The target is a bacterial DUF4178 domain-containing protein.

Target sequence: MQKLSCPGCGAELTLQSSATVYLVCPYCKNTVIHDRDWKSFGLMADLPLEVTPLQIGSQGLYADEGFELIGRQRIRWENGYWTEWAALFPKGRIGFLSEAQGHWMMSFPVPLAKPIADAKLLWAGKTFSIDKTGTFRVVDAKRARCIGIEGELPFTPKLNEEILYLDSTDDNNRFMGVEIIEATGEHRAFLGKYVDFKDFKFKNLRKLDGW

Starting antibody Fv, numbered sequentially along each chain: VH: EVQLQESGPSLVKPSQTLSLTCSVTGDSKSNLLLSWIRKFPGNKLEYMGYITKWGNTNYHPSLKSRISITRDTSKNQHYLQLSSVTTEDTATYYCANNFFKYWGEGTLVTVSA VL: DIVLTQSPATLSVTPGDSVSLSCRASQSVDGQLHWYQQKSHESPRLLIKYTNKLQSGIPSRFSGSGSGTDFTLSINSVETEDFGMYFCQQDEDPPWTFGGGTKLEIK

This is the structural model for those sequences.
């Protein structure tokens, strides 16, 4: 496990993942980014509590592999919020867990050799293909922005930048998420599956009524 | 396996609002887009509209001024409201999921004075 | 609106015959053409997606073909359970539309 001194407060931090390039210090809330060295980039605002019982440190199962939640992004859209979790798997693999209206997805980054053509014109029902992965059909699209982070991420998030989120599926119950940064046109793709929450068999949950 | 079931009144008077409920049971983890379709006397099918899991709607242009599709995620239900009905709205109404992969049983709604 | 024209309106056949049902679109639907079966007192059943993708649980005697504006549903050696209505449907361009249907009936 890698260790560093927080450039904001001097506290010793132990990283859970060797892939981490971005974190929020749990003690002083400074944003710490790896750019040749670990540098402070200012304070992260306090995030509201999650509406689900998940927290950093929650542990679950996916495809018979254990994982632990090590970070989160809080995403704001016109009608509310959701959270995308960074999930640490054995051997350092990072997946991403998200929830939309009771539907849960675990996904992993996939290479995207070229931007998806006309992606801003995609609506529910339109199809697109990713080379060697398959053809997917859009089920929803929305614009949203990351408004805050907690814990560790393996990338530098685009805080307060508008991102077009495309949710898609194929005939085999696979999830394909595409994120398009409006300002730059950069595309990111994530392949995974829809999963029932109970099938994760989560441990170390916050106590919430109705869960 | 996903199961869908329509419910609501079978008789509606002209100028009233038709209100139907679709209940979804079974494996719902991949039930991402919820639609309404109707079948007129004479076997003509008409797509009416959909609602996505994020609440985004799309309506057939001919119905846009009269139709509302909503959902309640906690109840696994979605709803059709069609205002100002006429006898020409008499049809069997179906709900369906995921680009019409699974269909409900259908419910006949008669609009008559 | 994309109009789907199905022909013939009615096909009368004897079990064991092979048949083809036509669906013509008023403009290209780029392969987003799907086929449904509806038997009396039942809901529509998806048979074929994307012109030619036979769905799980559908007998292999059903097949689909076509491109652009002209599409065909073929049934090789019709069985008694196959009688009913057949609809094509496009979802390439909103509003999504259905064909008028072909009734497959016993001769």
């Amino acid at each position: 496990m890698q260790k560093l001194s927080c450039p904001g407060c001097g506290a010793e931090l132990t990283l859970q993942s060797s892939a981490t390039v971005y974190l929020v210090c749990p003690y002083c809330k400074n944003t710490v980014i790896h750019d040749r060295d670990w540098k402070s980039f200012g304070l992260m605002a306090d995030l509201p509590l999650e509406v689900t019982p998940l927290q950093i440190g929650s542990q679950g199962l996916y495809a018979d592999e254990g994982f632990e939640l090590i970070g989160r992004q809080r995403i704001r859209w016109e009608n509310g919020y959701w959270t995308e979790w960074a999930a640490l798997f054995p051997k350092g693999r990072i997946g991403f867990l998200s929830e939309a209206q009771g539907h849960w997805m675990m996904s992993f980054p996939v290479p995207l050799a070229k931007p998806i053509a006309d992606a801003k014109l995609l609506w529910a029902g339109k199809t697109f293909s990713i080379d060697k992965t398959g053809t997917f059909r859009v089920v929803d699209a929305k614009r949203a922005r990351c408004i805050g982070i907690e814990g560790e991420l393996p990338f530098t998030p685009k805080l307060n930048e508008e991102i077009l989120y495309l949710d898609s599926t194929d005939d085999n119950n696979r999830f394909m998420g595409v994120e398009i940064i409006e300002a730059t046109g950069e595309h990111r793709a994530f392949l995974g599956k829809y999963v029932d929450f109970k099938d994760f068999k989560f441990k170390n949950l916050r106590k919430l009524d109705g869960w | 396996e996903v199961q869908l079931q329509e419910s609501g009144p079978s008789l509606v008077k002209p100028s009233q609002t038709l209100s139907l409920t679709c209940s979804v049971t079974g494996d719902s983890k991949s039930n991402l887009l919820l639609s309404w379709i109707r079948k007129f006397p004479g076997n003509k099918l008409e797509y009416m509209g959909y609602i996505t899991k994020w609440g985004n709607t799309n309506y057939h242009p001919s119905l846009k001024s009269r139709i509302s599709i909503t959902r309640d995620t906690s109840k696994n239900q979605h709803y059709l409201q069609l205002s100002s009905v006429t006898t020409e709205d008499t049809a069997t109404y179906y709900c369906a999921n995921n680009f019409f992969k699974y269909w409900g049983e259908g419910t006949l709604v008669t609009v008559s004075a | 609106d994309i109009v789907l024209t199905q022909s013939p309106a009615t096909l009368s056949v004897t079990p064991g015959d092979s048949v083809s049902l036509s669906c013509r679109a008023s403009q290209s639907v780029d392969g987003q053409l799907h086929w449904y079966q509806q038997k009396s007192h039942e809901s529509p059943r998806l048979l074929i997606k994307y012109t030619n993708k036979l769905q799980s649980g559908i007998p292999s005697r059903f097949s689909g073909s076509g491109s652009g504006t002209d599409f065909t549903l073929s049934i090789n050696s019709v069985e008694t359970e196959d009688f009913g209505m057949y609809f094509c449907q496009q979802d390439e361009d909103p509003p999504w539309t259905f064909g008028g249907g072909t009734k497959l009936e016993i001769k």

All structures and outcomes here come from computation, not from measurement.

## Variant 1: Heavy 30 and 99

Heavy S30 has no steady target contact, while heavy F99, in CDR-H3, rests against target G125, R137 and V139. What should we expect from heavy S30N+F99Y, relative to the starting design?

Prediction: Binding is likely much impaired. No reliable pose emerges. The tyrosine hydroxyl may fit poorly here, but either mutation could be responsible.

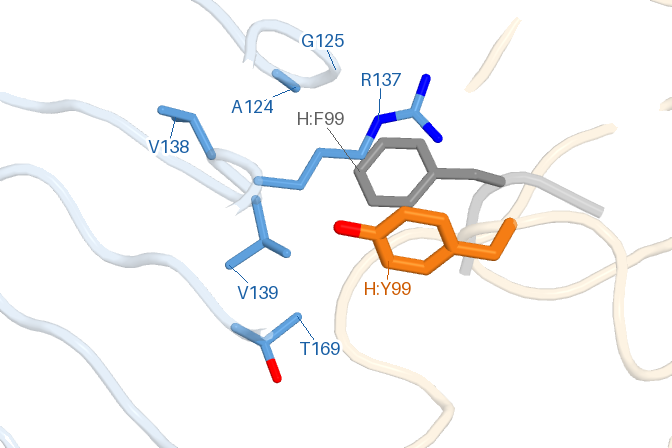
Heavy F99Y laid onto the earlier pose near target G125, R137 and V139, with the old side chain gray, the new one orange and target residues blue. In every panel, a dashed line is a polar contact in that particular model; the text follows the consensus of the predictions, so the two can differ.

## Variant 2: Heavy 31 and 33

In CDR-H1, heavy N31 makes a backbone hydrogen bond with target H103, and heavy L33 grazes target A124 and V139. What is the binding outcome of heavy N31K+L33F?

Prediction: A large reduction. The antibody cannot be placed with confidence, perhaps because a rigid ring crowds position 33.

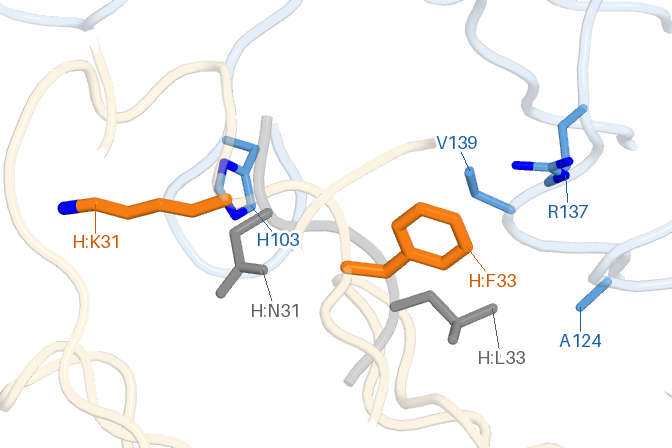
Heavy N31K+L33F near target H103, A124 and V139.

## Variant 3: Heavy 31 and 32

Beside heavy N31 and its bond to target H103, heavy L32 contacts target V139, T169 and Y194. How would heavy N31R+L32K change engagement?

Prediction: Engagement is essentially unchanged. Heavy R31 hydrogen-bonds to target H103 and reaches Y194, while heavy K32 keeps only T169. Gains and losses may cancel. The starting design remains the current lead.

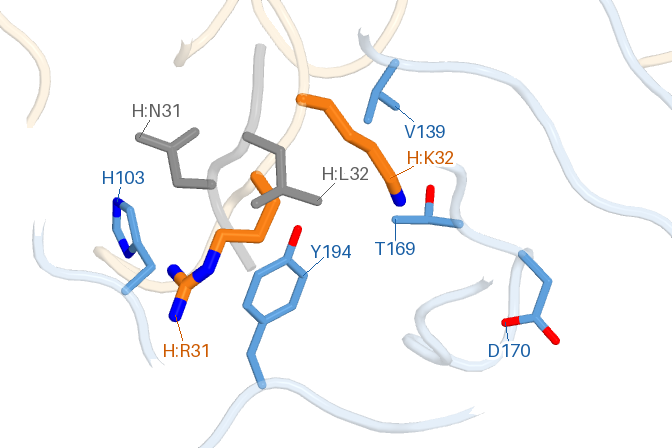
Heavy N31R+L32K near target H103, T169 and Y194.

## Variant 4: Heavy 30 and 50

Heavy S30 lacks a steady partner, and heavy Y50, in CDR-H2, lies against target A124. How does heavy S30H+Y50W affect complex formation?

Prediction: Complex formation is disfavored. Heavy H30 only brushes target D171 and N173, and heavy W50 still meets A124. The pose shifts, and heavy T52 loses its hydrogen bond to target D140, possibly displaced by the larger ring.

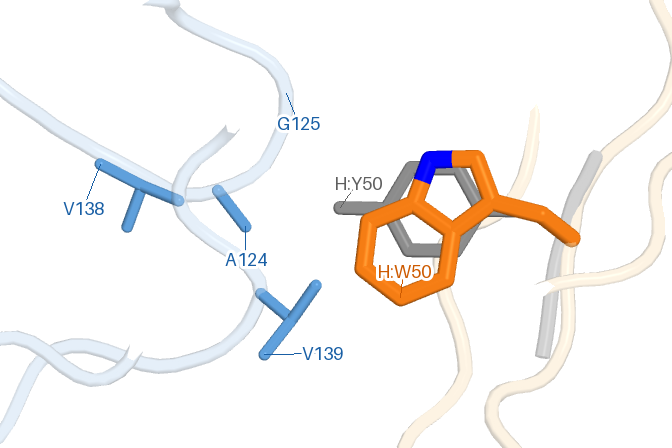
Heavy Y50W near target A124 and G125, with the old binder laid onto the new pose.

## Variant 5: Light 94

Light P94, in CDR-L3, sits against target W123. Is the light P94W variant going to bind worse?

Prediction: No, better, and it becomes the current lead. The tryptophan hardly reaches target W123, so direct contact does not explain the gain. The pose shifts: heavy Y50 now hydrogen-bonds to the backbone of target A124, although heavy T52 lets go of D140. The benefit may be indirect.

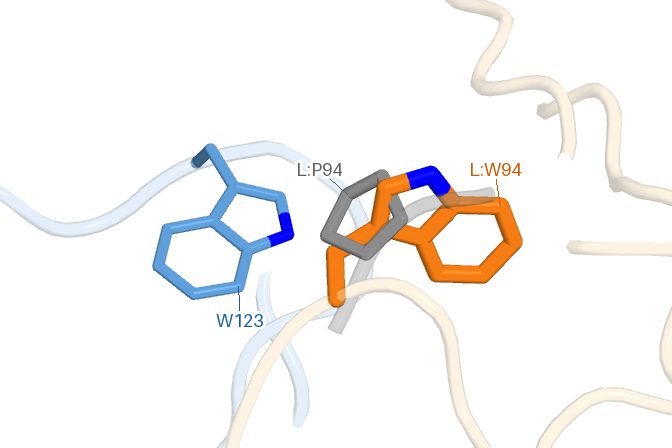
Light P94W beside target W123.

## Variant 6: Heavy 32 and light 96

Heavy L32 now contacts target T169 and Y194, and light W96 lies against target G125 and R137. How should heavy L32V + light W96R compare with the current lead?

Prediction: Binding is likely much impaired, with no dependable pose. An arginine beside target R137 could be repelled, though the shorter valine may also contribute.

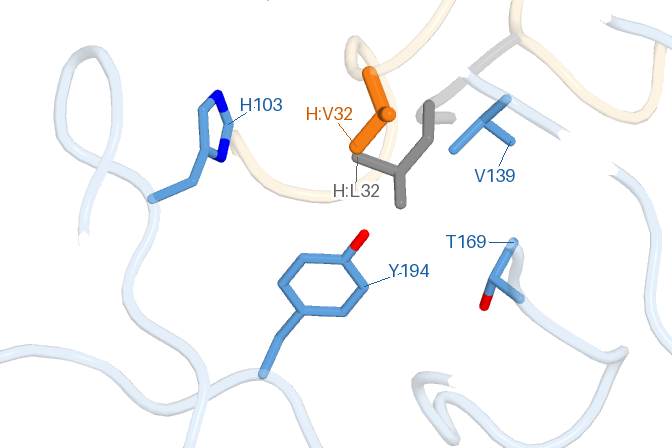
Heavy L32V near target V139, T169 and Y194.

## Variant 7: Heavy 32 and 52

Heavy L32 touches target T169 and Y194, and heavy T52 rests on target V139. What is the binding outcome of heavy L32N+T52I?

Prediction: A large reduction. The complex has no trustworthy arrangement. Isoleucine adds bulk and removes a hydroxyl near target D140, a plausible but unisolated cause.

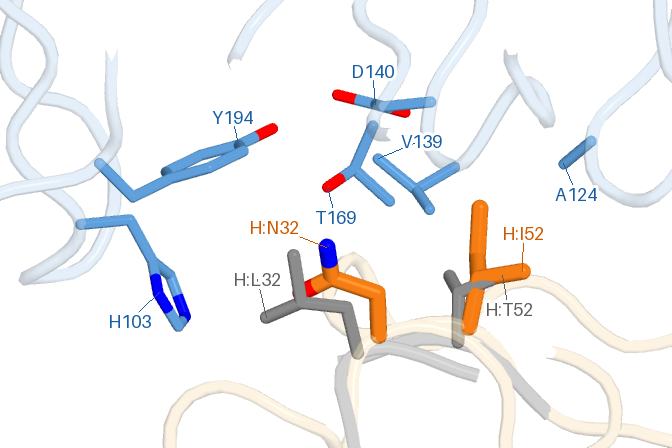
Heavy L32N+T52I laid onto the earlier pose near target V139, D140, T169 and Y194.

## Variant 8: Heavy 52 and 99, light 50

Heavy T52 meets target V139; heavy F99 spans target R137, T169, D170 and D171; light Y50 touches target T135. How would heavy T52D+F99G + light Y50R change engagement?

Prediction: Engagement weakens greatly, and no pose is convincing. Glycine removes a broad aromatic contact, and aspartate could repel target D140. Either might be enough.

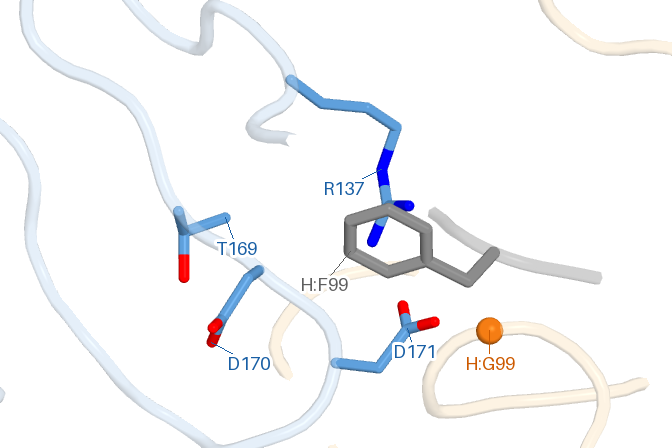
Heavy F99G near target R137, T169, D170 and D171.

## Variant 9: Heavy 52, 54 and 100

Heavy T52 contacts target V139, heavy W54 covers target Q101, H103, V139, D140 and Y194, and heavy F100 skims target R137. What does heavy T52F+W54V+F100G do to complex formation?

Prediction: It is strongly disfavored, leaving the pose uncertain. Two large side chains shrink while a small one grows, probably spoiling the fit.

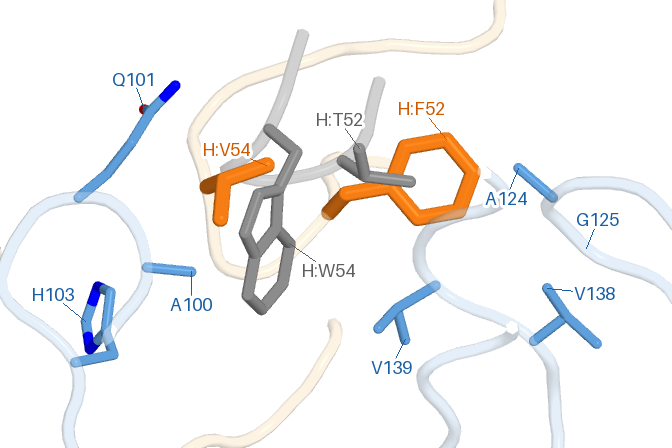
Heavy T52F+W54V near target Q101, H103 and V139.

## Variant 10: Heavy 32 and 54

Heavy L32 still touches target T169 and Y194, and heavy W54 covers the patch around target H103 and D140. Will heavy L32I+W54K bind worse?

Prediction: No, better, and both mutations enter the current lead. In a shifted pose, heavy I32 meets target V139. Heavy K54 runs along target W82, A100 and K142 and forms a salt bridge with D167, while heavy T52 regains its hydrogen bond to target D140. Lysine's long hydrocarbon stem and charged tip seem suited to this site, though isoleucine may share the credit.

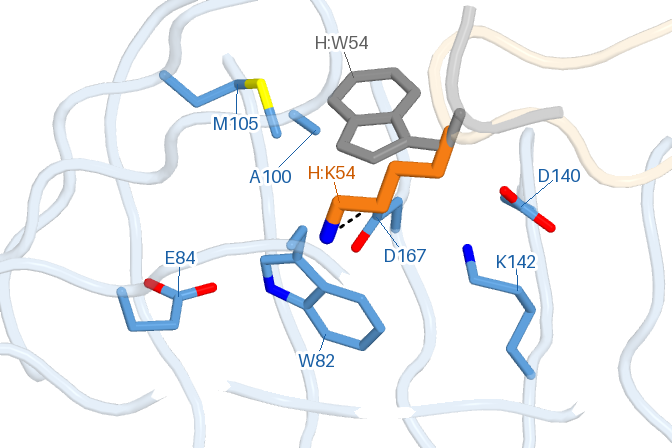
Heavy W54K near target W82, A100, K142 and D167, with the old binder laid onto the new pose.

## Variant 11: Light 92

Light E92 holds target K126 through a salt bridge and a backbone hydrogen bond. How should light E92N compare with the current lead?

Prediction: Binding is likely comparable, and the lead stays. Asparagine keeps the backbone bond and replaces the salt bridge with a hydrogen bond, suggesting that the charge is dispensable.

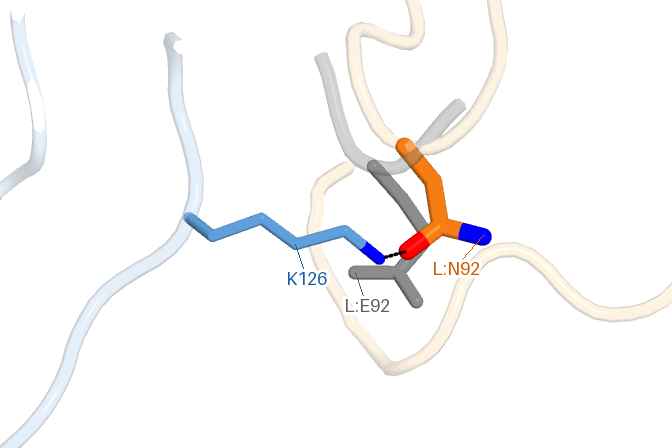
Light E92N beside target K126.

## Variant 12: Heavy 32 and light 92

Heavy I32 rests on target V139, and light E92 still pairs with target K126. What is the binding outcome of heavy I32N + light E92N?

Prediction: An improvement, and both are carried forward. Heavy N32 keeps the target V139 contact. Light N92 bonds to target K126 and adds a backbone hydrogen bond with W123. Since light E92N alone was neutral, heavy I32N probably matters, by itself or in combination, though its own contacts do not show why. Heavy N32 also appeared in variant 7, so that setback may reflect heavy T52I or the different background.

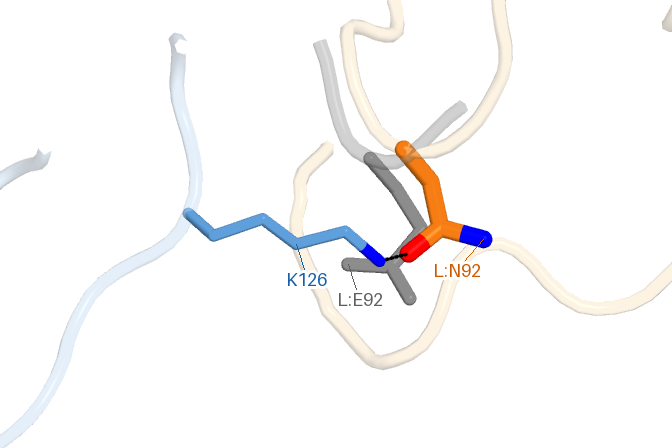
Light E92N next to target K126.

## Variant 13: Heavy 55, light 50 and 94

Heavy G55 grazes target W77. Light Y50 contacts target T127 and R137, hydrogen-bonding to R137 and the G125 backbone. Light W94 has no steady partner. How would heavy G55L + light Y50Q+W94P change engagement?

Prediction: Engagement strengthens, and all three join the current lead. Heavy L55 meets target Q101, and the restored light P94 sits against target W123. Light Q50 makes only faint contact, but light Q32 now hydrogen-bonds to target R137 and light D93 forms a salt bridge with target K126. These gains may outweigh the lost tyrosine contacts, though no single mutation can be credited.

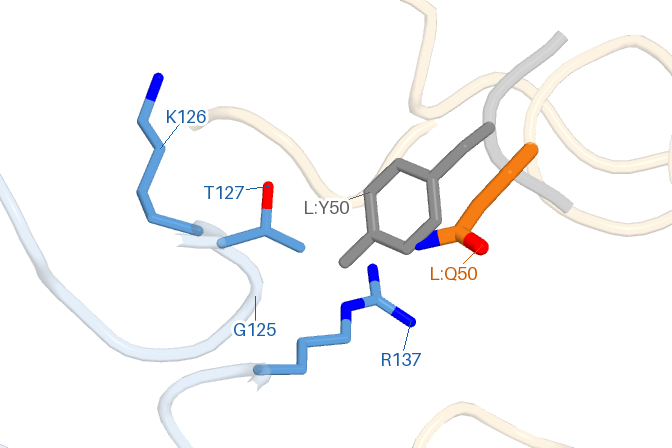
Light Y50Q near target G125, T127 and R137.

## Variant 14: Heavy 32 and light 94

Heavy N32 touches target V139, and light P94 touches target W123. How does heavy N32H + light P94S affect complex formation?

Prediction: It is largely unaffected, so the lead stands. Heavy H32 adds target T169 and Y194 to its contacts, while light S94 loses W123. The changes may offset each other.

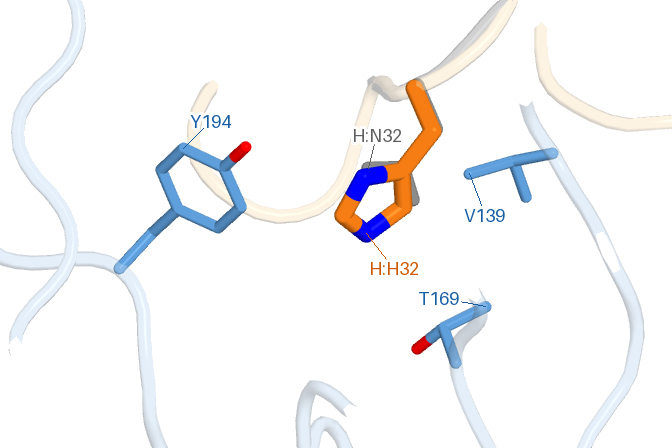
Heavy N32H near target V139, T169 and Y194.

## Variant 15: Heavy 33

Heavy L33 lies against target V139. Is heavy L33M going to bind worse?

Prediction: No, about equally, and leucine stays. Methionine keeps the same contact, probably because it is similarly sized and hydrophobic.

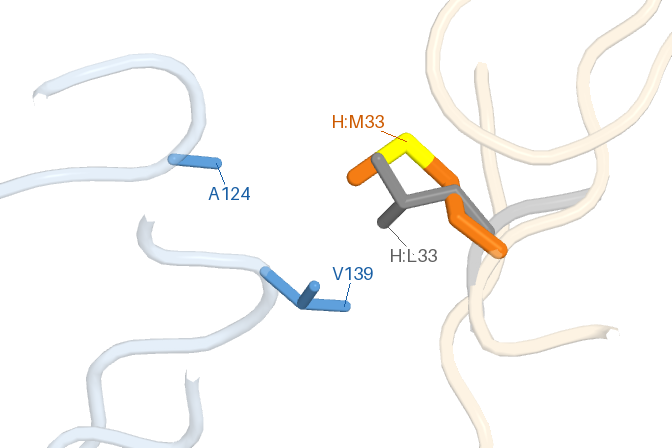
Heavy L33M near target A124 and V139.

## Variant 16: Heavy 55 and 99

Heavy L55 contacts target Q101, and heavy F99 covers target G125, R137 and V139. How should heavy L55V+F99V compare with the current lead?

Prediction: Binding is likely impaired. Heavy V55 keeps target Q101, but heavy V99 reaches only R137, and light Q32 trades its bond with target R137 for one to the T127 backbone. Losing the ring is the likelier cause.

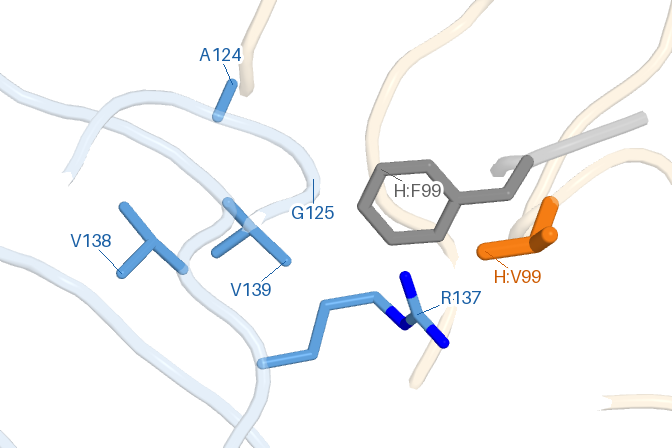
Heavy L55V+F99V is represented by F99V, near target G125, R137 and V139.

## What the target wants

Variant 13 is the best design, predicted to bind far better than the start. It carries heavy L32N+W54K+G55L and light Y50Q+E92N.

Final sequence: VH: EVQLQESGPSLVKPSQTLSLTCSVTGDSKSNNLLSWIRKFPGNKLEYMGYITKKLNTNYHPSLKSRISITRDTSKNQHYLQLSSVTTEDTATYYCANNFFKYWGEGTLVTVSA VL: DIVLTQSPATLSVTPGDSVSLSCRASQSVDGQLHWYQQKSHESPRLLIKQTNKLQSGIPSRFSGSGSGTDFTLSINSVETEDFGMYFCQQDNDPPWTFGGGTKLEIK

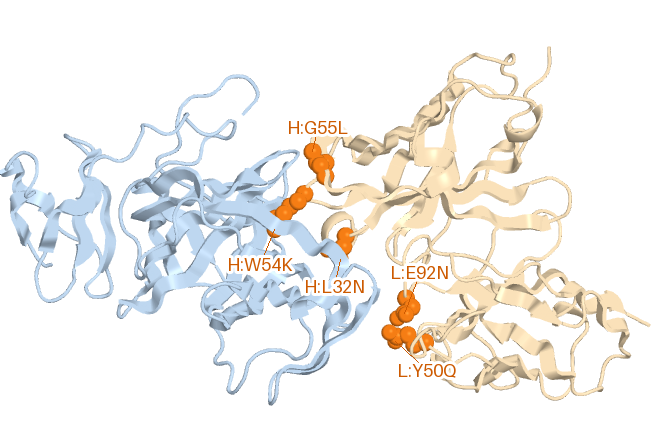
The whole final complex, with the target pale blue, the binder pale orange and side chains that differ from the start as orange spheres.

The predictions favor covering the target strand from R137 to K142 with a mix of packing and polar contacts. Heavy F99 supplies a ring over target G125, R137 and V139, and heavy 33 a flexible hydrophobe, leucine or methionine, against V139. Small polar heavy T52 and N56 hydrogen-bond to target D140. Light W96 and heavy Y50 provide aromatic cover for target A124.

Around this core, the modelled interface favors complementary charges: heavy K54 with target D167, heavy K29 with target D196, light K49 with target D171, light D91 with target R137, and light D93 with target K126. Of these, only position 54 was varied. Light 92 needs no charge, and heavy 32 and light 94 accept several side chains, depending on their surroundings.

The predictions argue against replacing heavy T52 or F99, putting larger rings at heavy 33 or 50, and placing arginine at light 96 beside target R137. Each of these was tried only alongside other mutations, so the cautions remain inferences.